The target, ribosome maturation factor RimM: MQHSDCFQLGYIAKLHGYKGEVSLFLDVTNPEDYRTLDAFFIDINGQLTPFFVKSFVLKNKGFAAVKLEGVDSENDAKVILRKSCYLPISILPELDDKHFYDHEIIGFKLIDTRFGETGIIEQVIDNSVNPLLLVMNGDKEILIPFIDGLVQKVDRKAKTLHVTSPEGLIEMYMG

The starting design, a 66-residue minibinder: MKNEKEKFSLKEAEKEAAKLLSEVKNEEEGKLVIKMMYEVFEEWLKEKYGDKALEKYLKAKKEDDQ

The predicted pose of the binder on its target:
């Protein structure tokens, strides 16, 4: 299983207790969607390895107390500490052509209604105030704010995101 | 005398896979255990999310092999 077939769920943030329990940070829009999580992959030295959940207790701010089958001591837990966690994209419900998951559009081509083909979406930067799309065109970095009415269409077959960005914004970055 | 077939239990398979992983002593044994853990995960995926989700998962795996 390749990382490109999965979305990043989060990572093992710290040890919790002394019997192998860990703290999982859920780096997702709605951690409540994962309250009944039974299994997930952990990236161990580049290999996605499945782990099975014995218990899962959602805490505040996207953290969960997790007990994994076969992780029974502090030494066991140290092997997975700070490792990234993944789930297959195949479990996600399909969204309509105006909505998307953040991970879904990484690698999509951005097409602006005025500028046209702009570049490849490298990252969705979600800070507390101003979510941004990072779009790469060669060595140029173009930051496009998530404003109301930005997204016109998500074309999953063509892997293109169609947007109407603020007038002149893209041109400013392109020089 | 009929022998009872061992009843497959996903939870027991999960526990057995995790135990075997913790006991791995060499690279070859590790590869076999990882393969088994993937097989158990695929059964979990089918049971939890249904045949359609498993089919999408398996189709994605085939495309990566290209």
């Amino acid at each position: 299983m390749q990382h490109s077939d999965c979305f990043q769920l989060g990572y093992i943030a710290k040890l919790h207790g002394y019997k192998g329990e860990v703290s999982l940070f859920l780096d997702v829009t709605n951690p409540e969607d994962y309250r009944t999580l039974d299994a997930f992959f952990i990236d161990i030295n580049g290999q996605l390895t499945p782990f099975f959940v014995k218990s899962f207790v959602l805490k505040n701010k996207g953290f969960a107390a997790v007990k994994l089958e076969g992780v029974d001591s502090e030494n066991d837990a140290k092997v997975i500490l700070r490792k990234s966690c993944y789930l297959p994209i195949s479990i996600l419900p399909e969204l309509d052509d105006k909505h998307f998951y953040d991970h879904e559009i990484i690698g999509f081509k951005l097409i602006d209604t005025r500028f046209g083909e702009t570049g490849i979406i490298e990252q969705v930067i979600d800070n507390s105030v101003n979510p941004l799309l990072l779009v790469m065109n060669g060595d140029k970095e173009i930051l496009i704010p998530f404003i109301d009415g930005l997204v016109q269409k998500v074309d999953r077959k063509a892997k293109t995101l169609h947007v109407t960005s603020p007038e002149g914004l893209i041109e400013m970055y392109m020089g | 005398m009929k022998n009872e077939k061992e009843k497959f239990s996903l939870k027991e398979a999960e526990k057995e896979a995790a135990k075997l992983l913790s006991e791995v002593k060499n690279e070859e044994e590790g590869k076999l255990v990882i393969k088994m853990m993937y097989e158990v995960f695929e059964e979990w995926l089918k049971e939890k999310y249904g045949d359609k989700a498993l089919e999408k998962y398996l189709k994605a795996k085939k495309e990566d092999d290209q």

The site centres on the target's strand residues Ala39, Phe41, Pro50 and Phe52, a nonpolar patch bordered by acidic Asp38 and Glu69. The binder covers it with helix 2, while helices 1 and 3 reach the margins. Every structure and outcome here is computed, with no binding measurement behind it. Each step alters the incumbent, the best binder so far, and residues belong to the binder unless assigned to the target.

I'm considering ordering the variant with glutamate in place of Leu45. Does it bind better or worse than the starting design?

Prediction: Worse; binding drops. Leu45, on helix 2, only grazes target Ile91, and the variant has no reliable bound structure. A charge may be unwelcome beside this nonpolar surface.

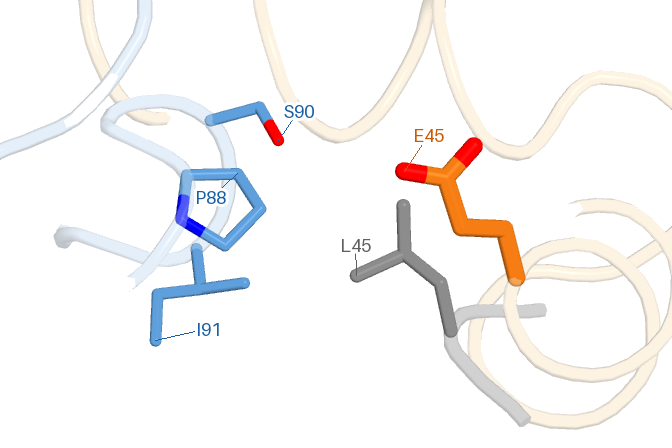
Glutamate (orange) in place of Leu45 (gray), overlaid on the earlier pose, with target Pro88, Ser90 and Ile91 (blue). The close-ups each come from a single predicted structure, whose polar contacts are dashed; a bond that most other predictions lack is treated as absent in the text.

Would a variant with threonine in place of Ile34 outcompete the incumbent?

Prediction: No, plausibly it would lose. Ile34, on helix 2, rests against target Gln47. The variant cannot be placed with confidence, but smaller, more polar threonine probably covers that spot less well.

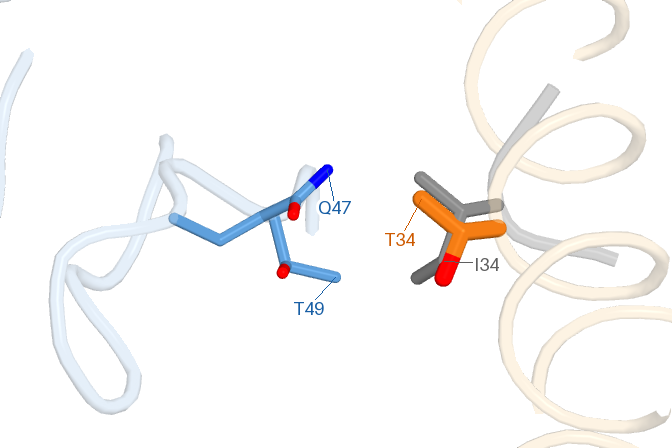
Threonine in place of Ile34, with target Gln47 and Thr49.

Does binding improve or worsen with isoleucine in place of Lys15, proline in place of Leu21, leucine in place of Phe41 and threonine in place of Ala60?

Prediction: It worsens. The binder's Phe41 had spanned the central patch, Lys15 had met target Glu69, and Ala60 target Asp5. The new arrangement is uncertain. Losing the ring or putting proline into helix 1 could each be responsible.

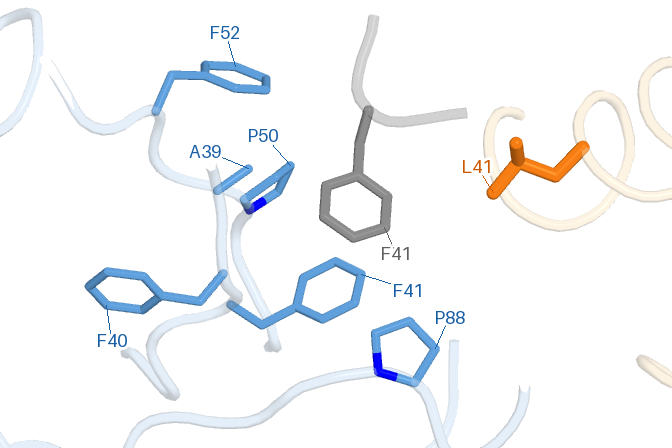
Leucine in place of Phe41, overlaid on the earlier pose, with target Ala39, Phe41, Pro50 and Phe52.

What is the impact of arginine in place of Ala18, glycine in place of Val40, valine in place of Phe41 and phenylalanine in place of Lys56?

Prediction: Binding strength decreases. No dependable complex emerges. Val40 and Phe41 both lay against target Phe52, so shrinking them may hollow out the interface, though the other substitutions could contribute.

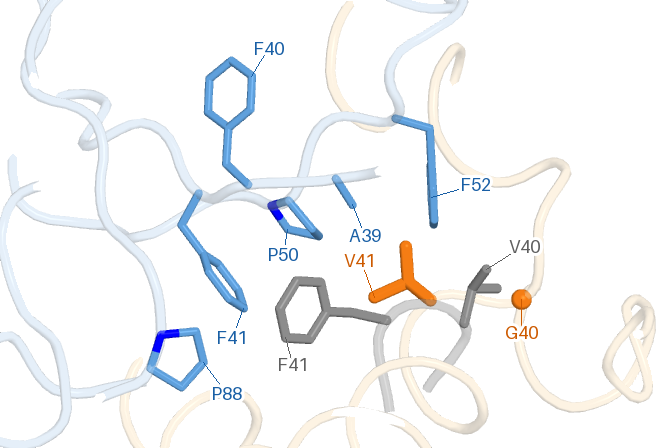
Valine in place of Phe41 and glycine in place of Val40, with target Phe41, Pro50 and Phe52.

Should arginine in place of Tyr49 go into the affinity-maturation round?

Prediction: Yes; it seems to boost binding. On helix 2, tyrosine only brushed target Ile91, whereas long, flexible arginine hydrogen-bonds to that residue's backbone. Elsewhere, Ser22 gains a hydrogen bond to target Asp76, Met37 reaches target Phe51, and Lys11 replaces Lys15 against target Glu69. This variant becomes the incumbent.

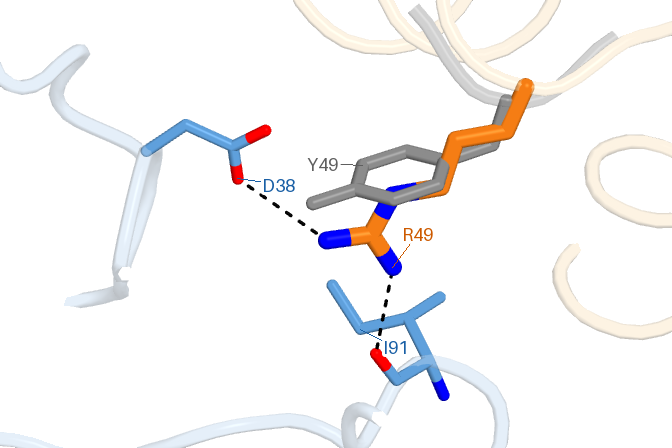
Arginine in place of Tyr49, the old binder overlaid on the new pose, with target Asp38 and Ile91.

Suppose I order leucine in place of each of Lys11, Tyr38 and Arg49, plus isoleucine in place of Lys15. Is binding better or worse than the incumbent's?

Prediction: Far worse; binding drops sharply. Leucine can reproduce neither Lys11's salt bridge to target Glu69 nor the hydrogen bonds from Tyr38 and Arg49 to the target's backbone. The variant finds no convincing position, and the losses cannot be separated.

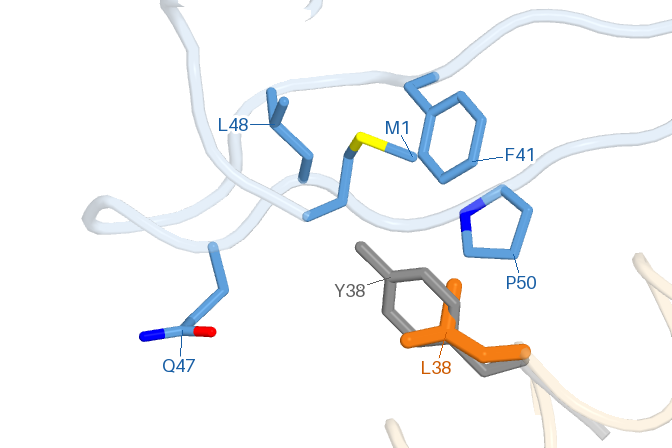
Leucine in place of Tyr38, with target Met1, Phe41, Leu48 and Pro50.

Would a variant with tryptophan in place of Tyr38 outcompete the incumbent?

Prediction: No, plausibly it would lose badly. Tyr38, on helix 2, fits against target Met1, Phe41 and Pro50 and hydrogen-bonds to the backbone of target Leu48. Tryptophan's placement is unresolved, but it is bulkier and lacks the hydroxyl, suggesting that an aromatic ring alone is insufficient.

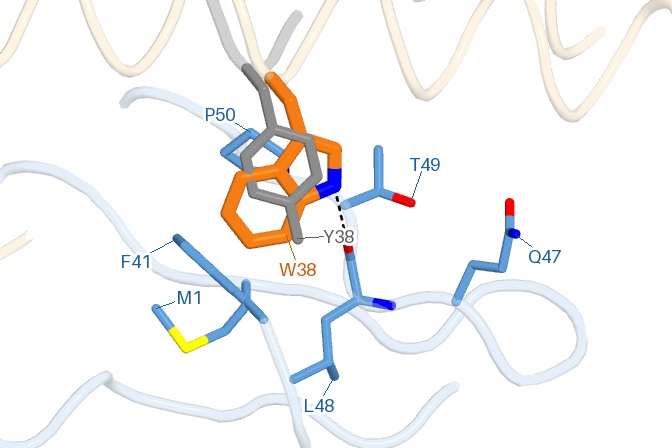
Tryptophan in place of Tyr38, with target Met1, Phe41, Leu48 and Pro50.

Is binding improved or worsened by methionine in place of Lys11, glutamine in place of Ile34, phenylalanine in place of Met37 and lysine in place of Trp44?

Prediction: Greatly worsened. Met37 had lain along target Thr49, Pro50 and Phe51, and Trp44 against target Asp38, Ala39 and Phe52. No trustworthy structure results. Reshaping this much of helix 2 while removing Lys11's salt bridge probably spoils the fit.

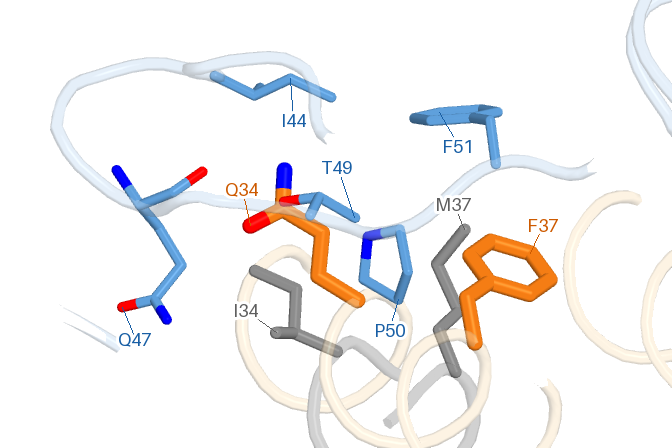
Phenylalanine in place of Met37 and glutamine in place of Ile34, overlaid on the earlier pose, with target Gln47, Thr49, Pro50 and Phe51.

What does valine in place of Ala53 do to binding strength?

Prediction: It is essentially unaffected. Alanine, on helix 3, had no lasting contact, while valine reaches target Ile91. The added contact brings no clear benefit, so the incumbent keeps alanine.

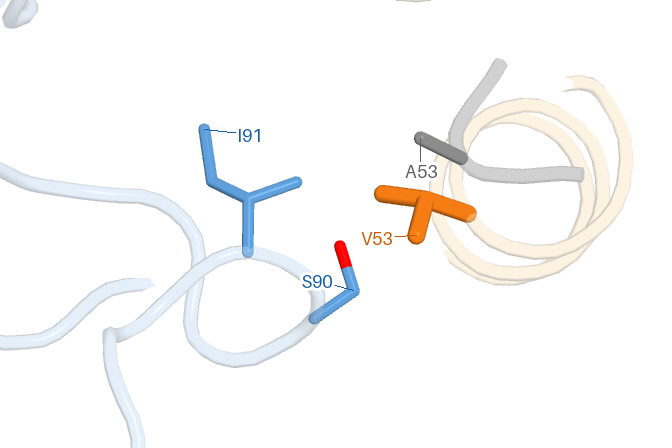
Valine in place of Ala53, with target Ser90 and Ile91.

Does threonine in place of Ala18 belong in the affinity-maturation round?

Prediction: No; it seems to undermine binding. Ala18, on helix 1, sits against target Gly70. A branched, polar side chain may crowd that approach or suit the helix less, though the variant's geometry is too uncertain to tell.

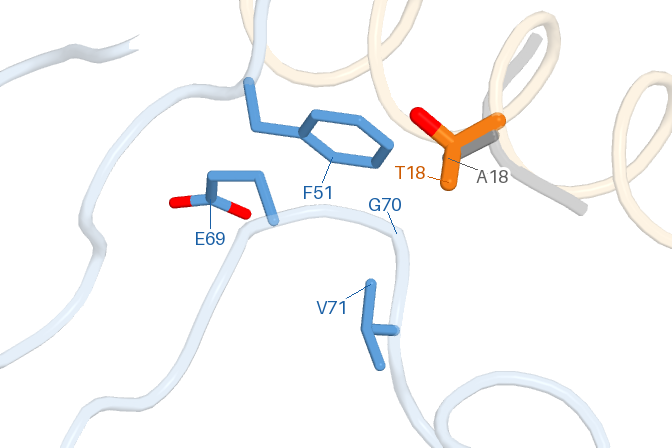
Threonine in place of Ala18, with target Phe51, Glu69, Gly70 and Val71.

Would I get a better or worse binder by ordering lysine in place of both Ile34 and Arg49, alanine in place of Phe41 and histidine in place of Lys56?

Prediction: Much worse; binding falls steeply. Alanine cannot fill the space the binder's Phe41 occupied among target Phe41, Pro50, Phe52 and Ile91. That is a plausible cause, but all the replaced residues touched the target, and no clear binding mode remains.

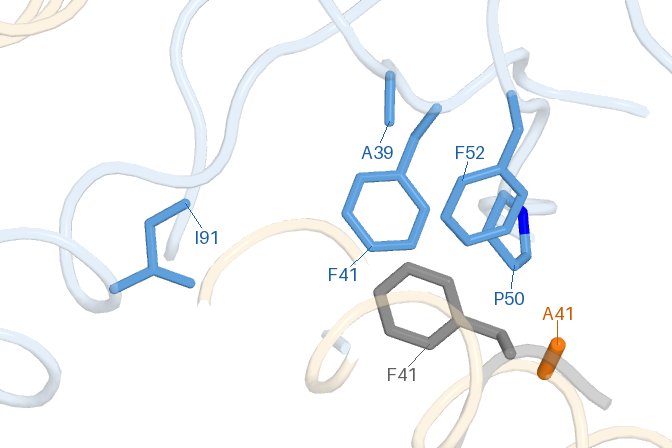
Alanine in place of Phe41, with target Phe41, Pro50, Phe52 and Ile91.

With glutamine in place of Tyr38, valine in place of both Phe41 and Arg49, and serine in place of Ala60, would the binder outcompete the incumbent?

Prediction: No, plausibly it would lose by a wide margin. Two central rings disappear, along with Arg49's hydrogen bond, and the variant docks unconvincingly. The smaller replacements probably leave the nonpolar patch poorly covered.

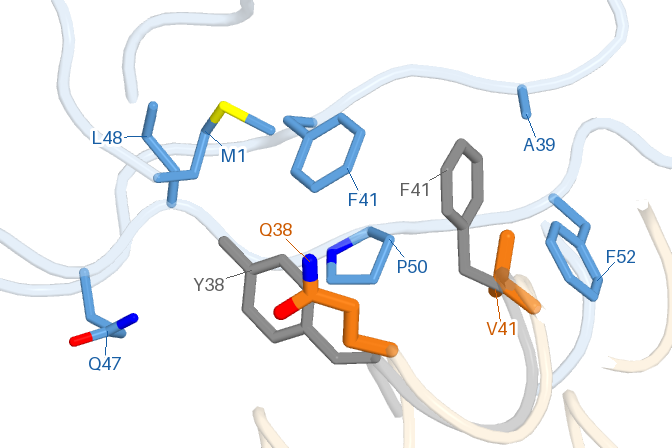
Glutamine in place of Tyr38 and valine in place of Phe41, overlaid on the earlier pose, with target Phe41, Leu48, Pro50 and Phe52.

Can you tell me whether methionine in place of Glu14 improves or worsens binding?

Prediction: Improves it greatly. Glutamate, on helix 1, lay against target Phe52. Methionine keeps that contact and adds target Pro50, while Lys15 regains target Glu69. A flexible, nonpolar chain likely suits these rings better than a carboxylate, which is costly to shield from water. Met14 joins Arg49 in the incumbent.

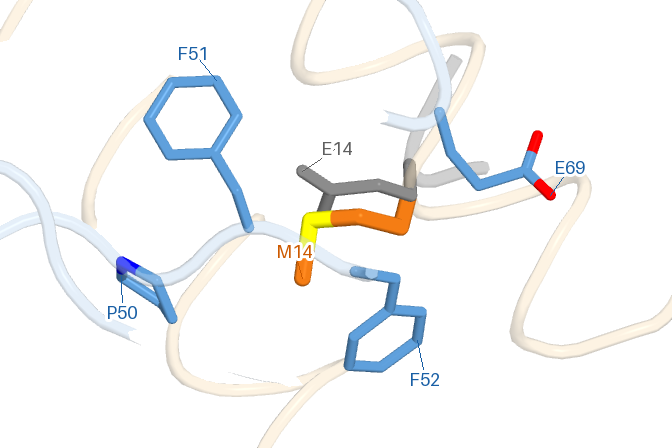
Methionine in place of Glu14, with target Pro50, Phe51, Phe52 and Glu69.

How does binding respond to arginine in place of Leu10, glycine in place of Met14, isoleucine in place of Ala18 and valine in place of Ile34?

Prediction: Its strength decreases sharply. Glycine gives up the packing against target Pro50 and Phe52, valine loses target Thr49, and Ser22's hydrogen bond disappears. Arg10 and Ile18 find new contacts, the latter with target Val71, Asp76 and Val79, but these apparently cannot compensate. Losing Met14 is a likely contributor, though this step does not isolate it.

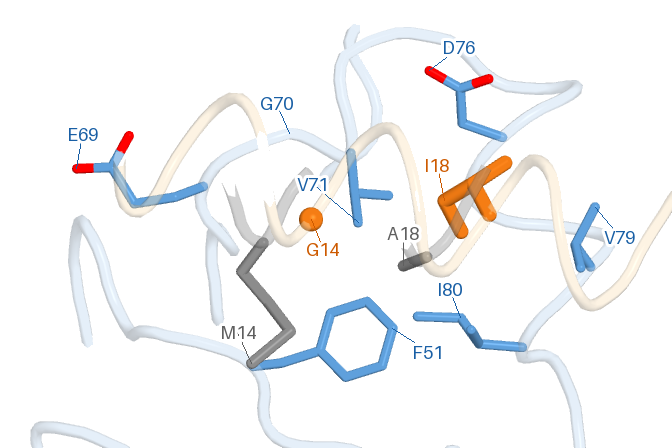
Isoleucine in place of Ala18 and glycine in place of Met14, the old binder overlaid on the new pose, with target Phe51, Gly70, Val71 and Val79.

Should affinity maturation take up threonine in place of Leu10, phenylalanine in place of Tyr57, valine in place of Ala60 and serine in place of Asp64?

Prediction: Yes; together they seem to boost binding. On helix 3, Phe57 adds contact with target Phe41, and Val60 meets target Asp5. Ser64 removes a negative charge near that aspartate and hydrogen-bonds to it and to the backbone of target Gln2. Thr10, like leucine before it, only skims target Phe52. The binder's Phe41 and Trp44 gain target Leu95, while Arg49 loses its bond to target Ile91. No single substitution can be credited, and all four enter the incumbent.

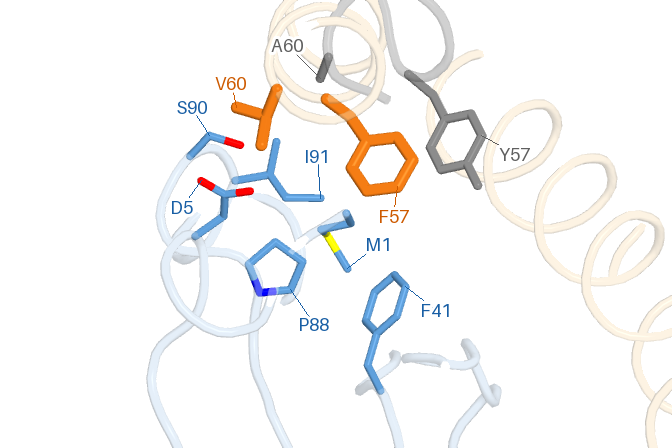
Phenylalanine in place of Tyr57 and valine in place of Ala60, with target Met1, Asp5, Phe41 and Ile91.

If I order this incumbent with glutamate in place of Leu45, does it bind better or worse?

Prediction: Far worse; binding drops heavily. Leu45 now nestles against target Ile91, whereas glutamate holds no lasting contact. The binder's Phe41 also loses target Ile91, and both it and Trp44 lose target Leu95, suggesting that the charge unsettles a whole nonpolar cluster.

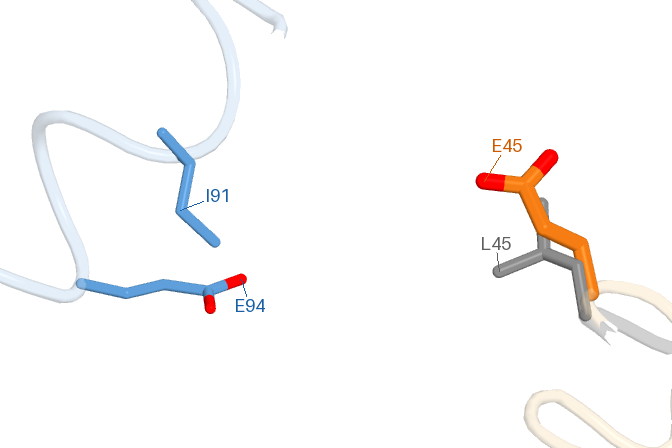
Glutamate in place of Leu45, with target Ile91 and Glu94.

Would a variant with arginine in place of Lys11, leucine in place of Lys19, threonine in place of Ser22 and valine in place of Arg49 outcompete the incumbent?

Prediction: No, plausibly it would lose. Arg11 gains a salt bridge to target Glu69, and Thr22 keeps the hydrogen bond to target Asp76. However, Leu19 forfeits salt bridges to target Asp72 and Asp76, and Val49 forfeits one to target Asp38, plus hydrogen bonds to the backbone of target Glu94 and Asp96. Those losses probably outweigh the gains.

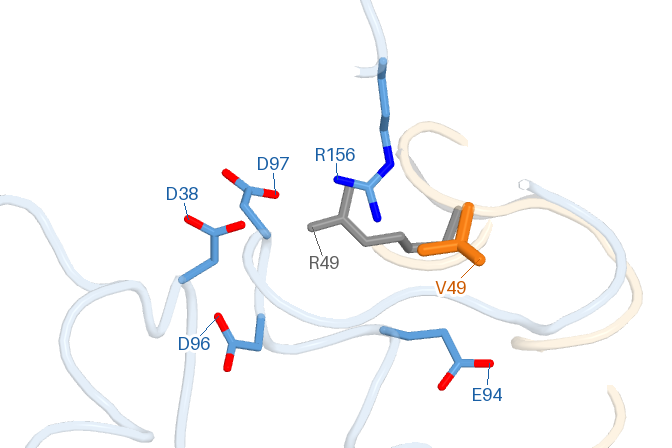
Valine in place of Arg49, with target Asp38, Glu94 and Asp96.

The best design overall carries Thr10, Met14, Arg49, Phe57, Val60 and Ser64, and is predicted to bind far better than the start.

Its sequence: MKNEKEKFSTKEAMKEAAKLLSEVKNEEEGKLVIKMMYEVFEEWLKEKRGDKALEKFLKVKKESDQ

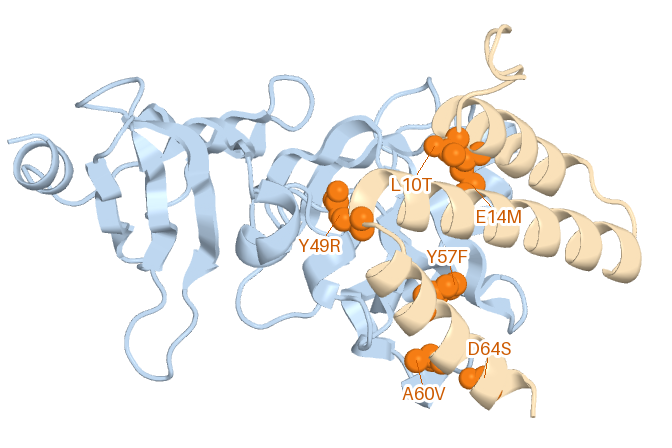
The final complex, with the target pale blue, the binder pale orange and side chains that differ from the start as orange spheres.

What does this target want from a binder?

The predictions favor a nonpolar core over target Phe41, Pro50, Phe52 and Ile91. Helix 2 supplies aromatic Tyr38, Phe41 and Trp44, with tyrosine also bonding to the target's backbone, supported by Ile34, Met37, Val40 and Leu45. Helix 1 does best with flexible, nonpolar Met14 and small Ala18.

At the acidic rim, they favor positive charges and hydrogen-bond donors, namely Lys19, Ser22, Arg49 and Ser64, with nonpolar Phe57 and Val60 alongside on helix 3. Of these, only Arg49 is tested alone.

They disfavor glutamate at 14 or 45, threonine at 18 or 34, tryptophan at 38, and every combination tried that shrinks the binder's Phe41. Extra contacts at the edge are not expected to make up for a weakened core.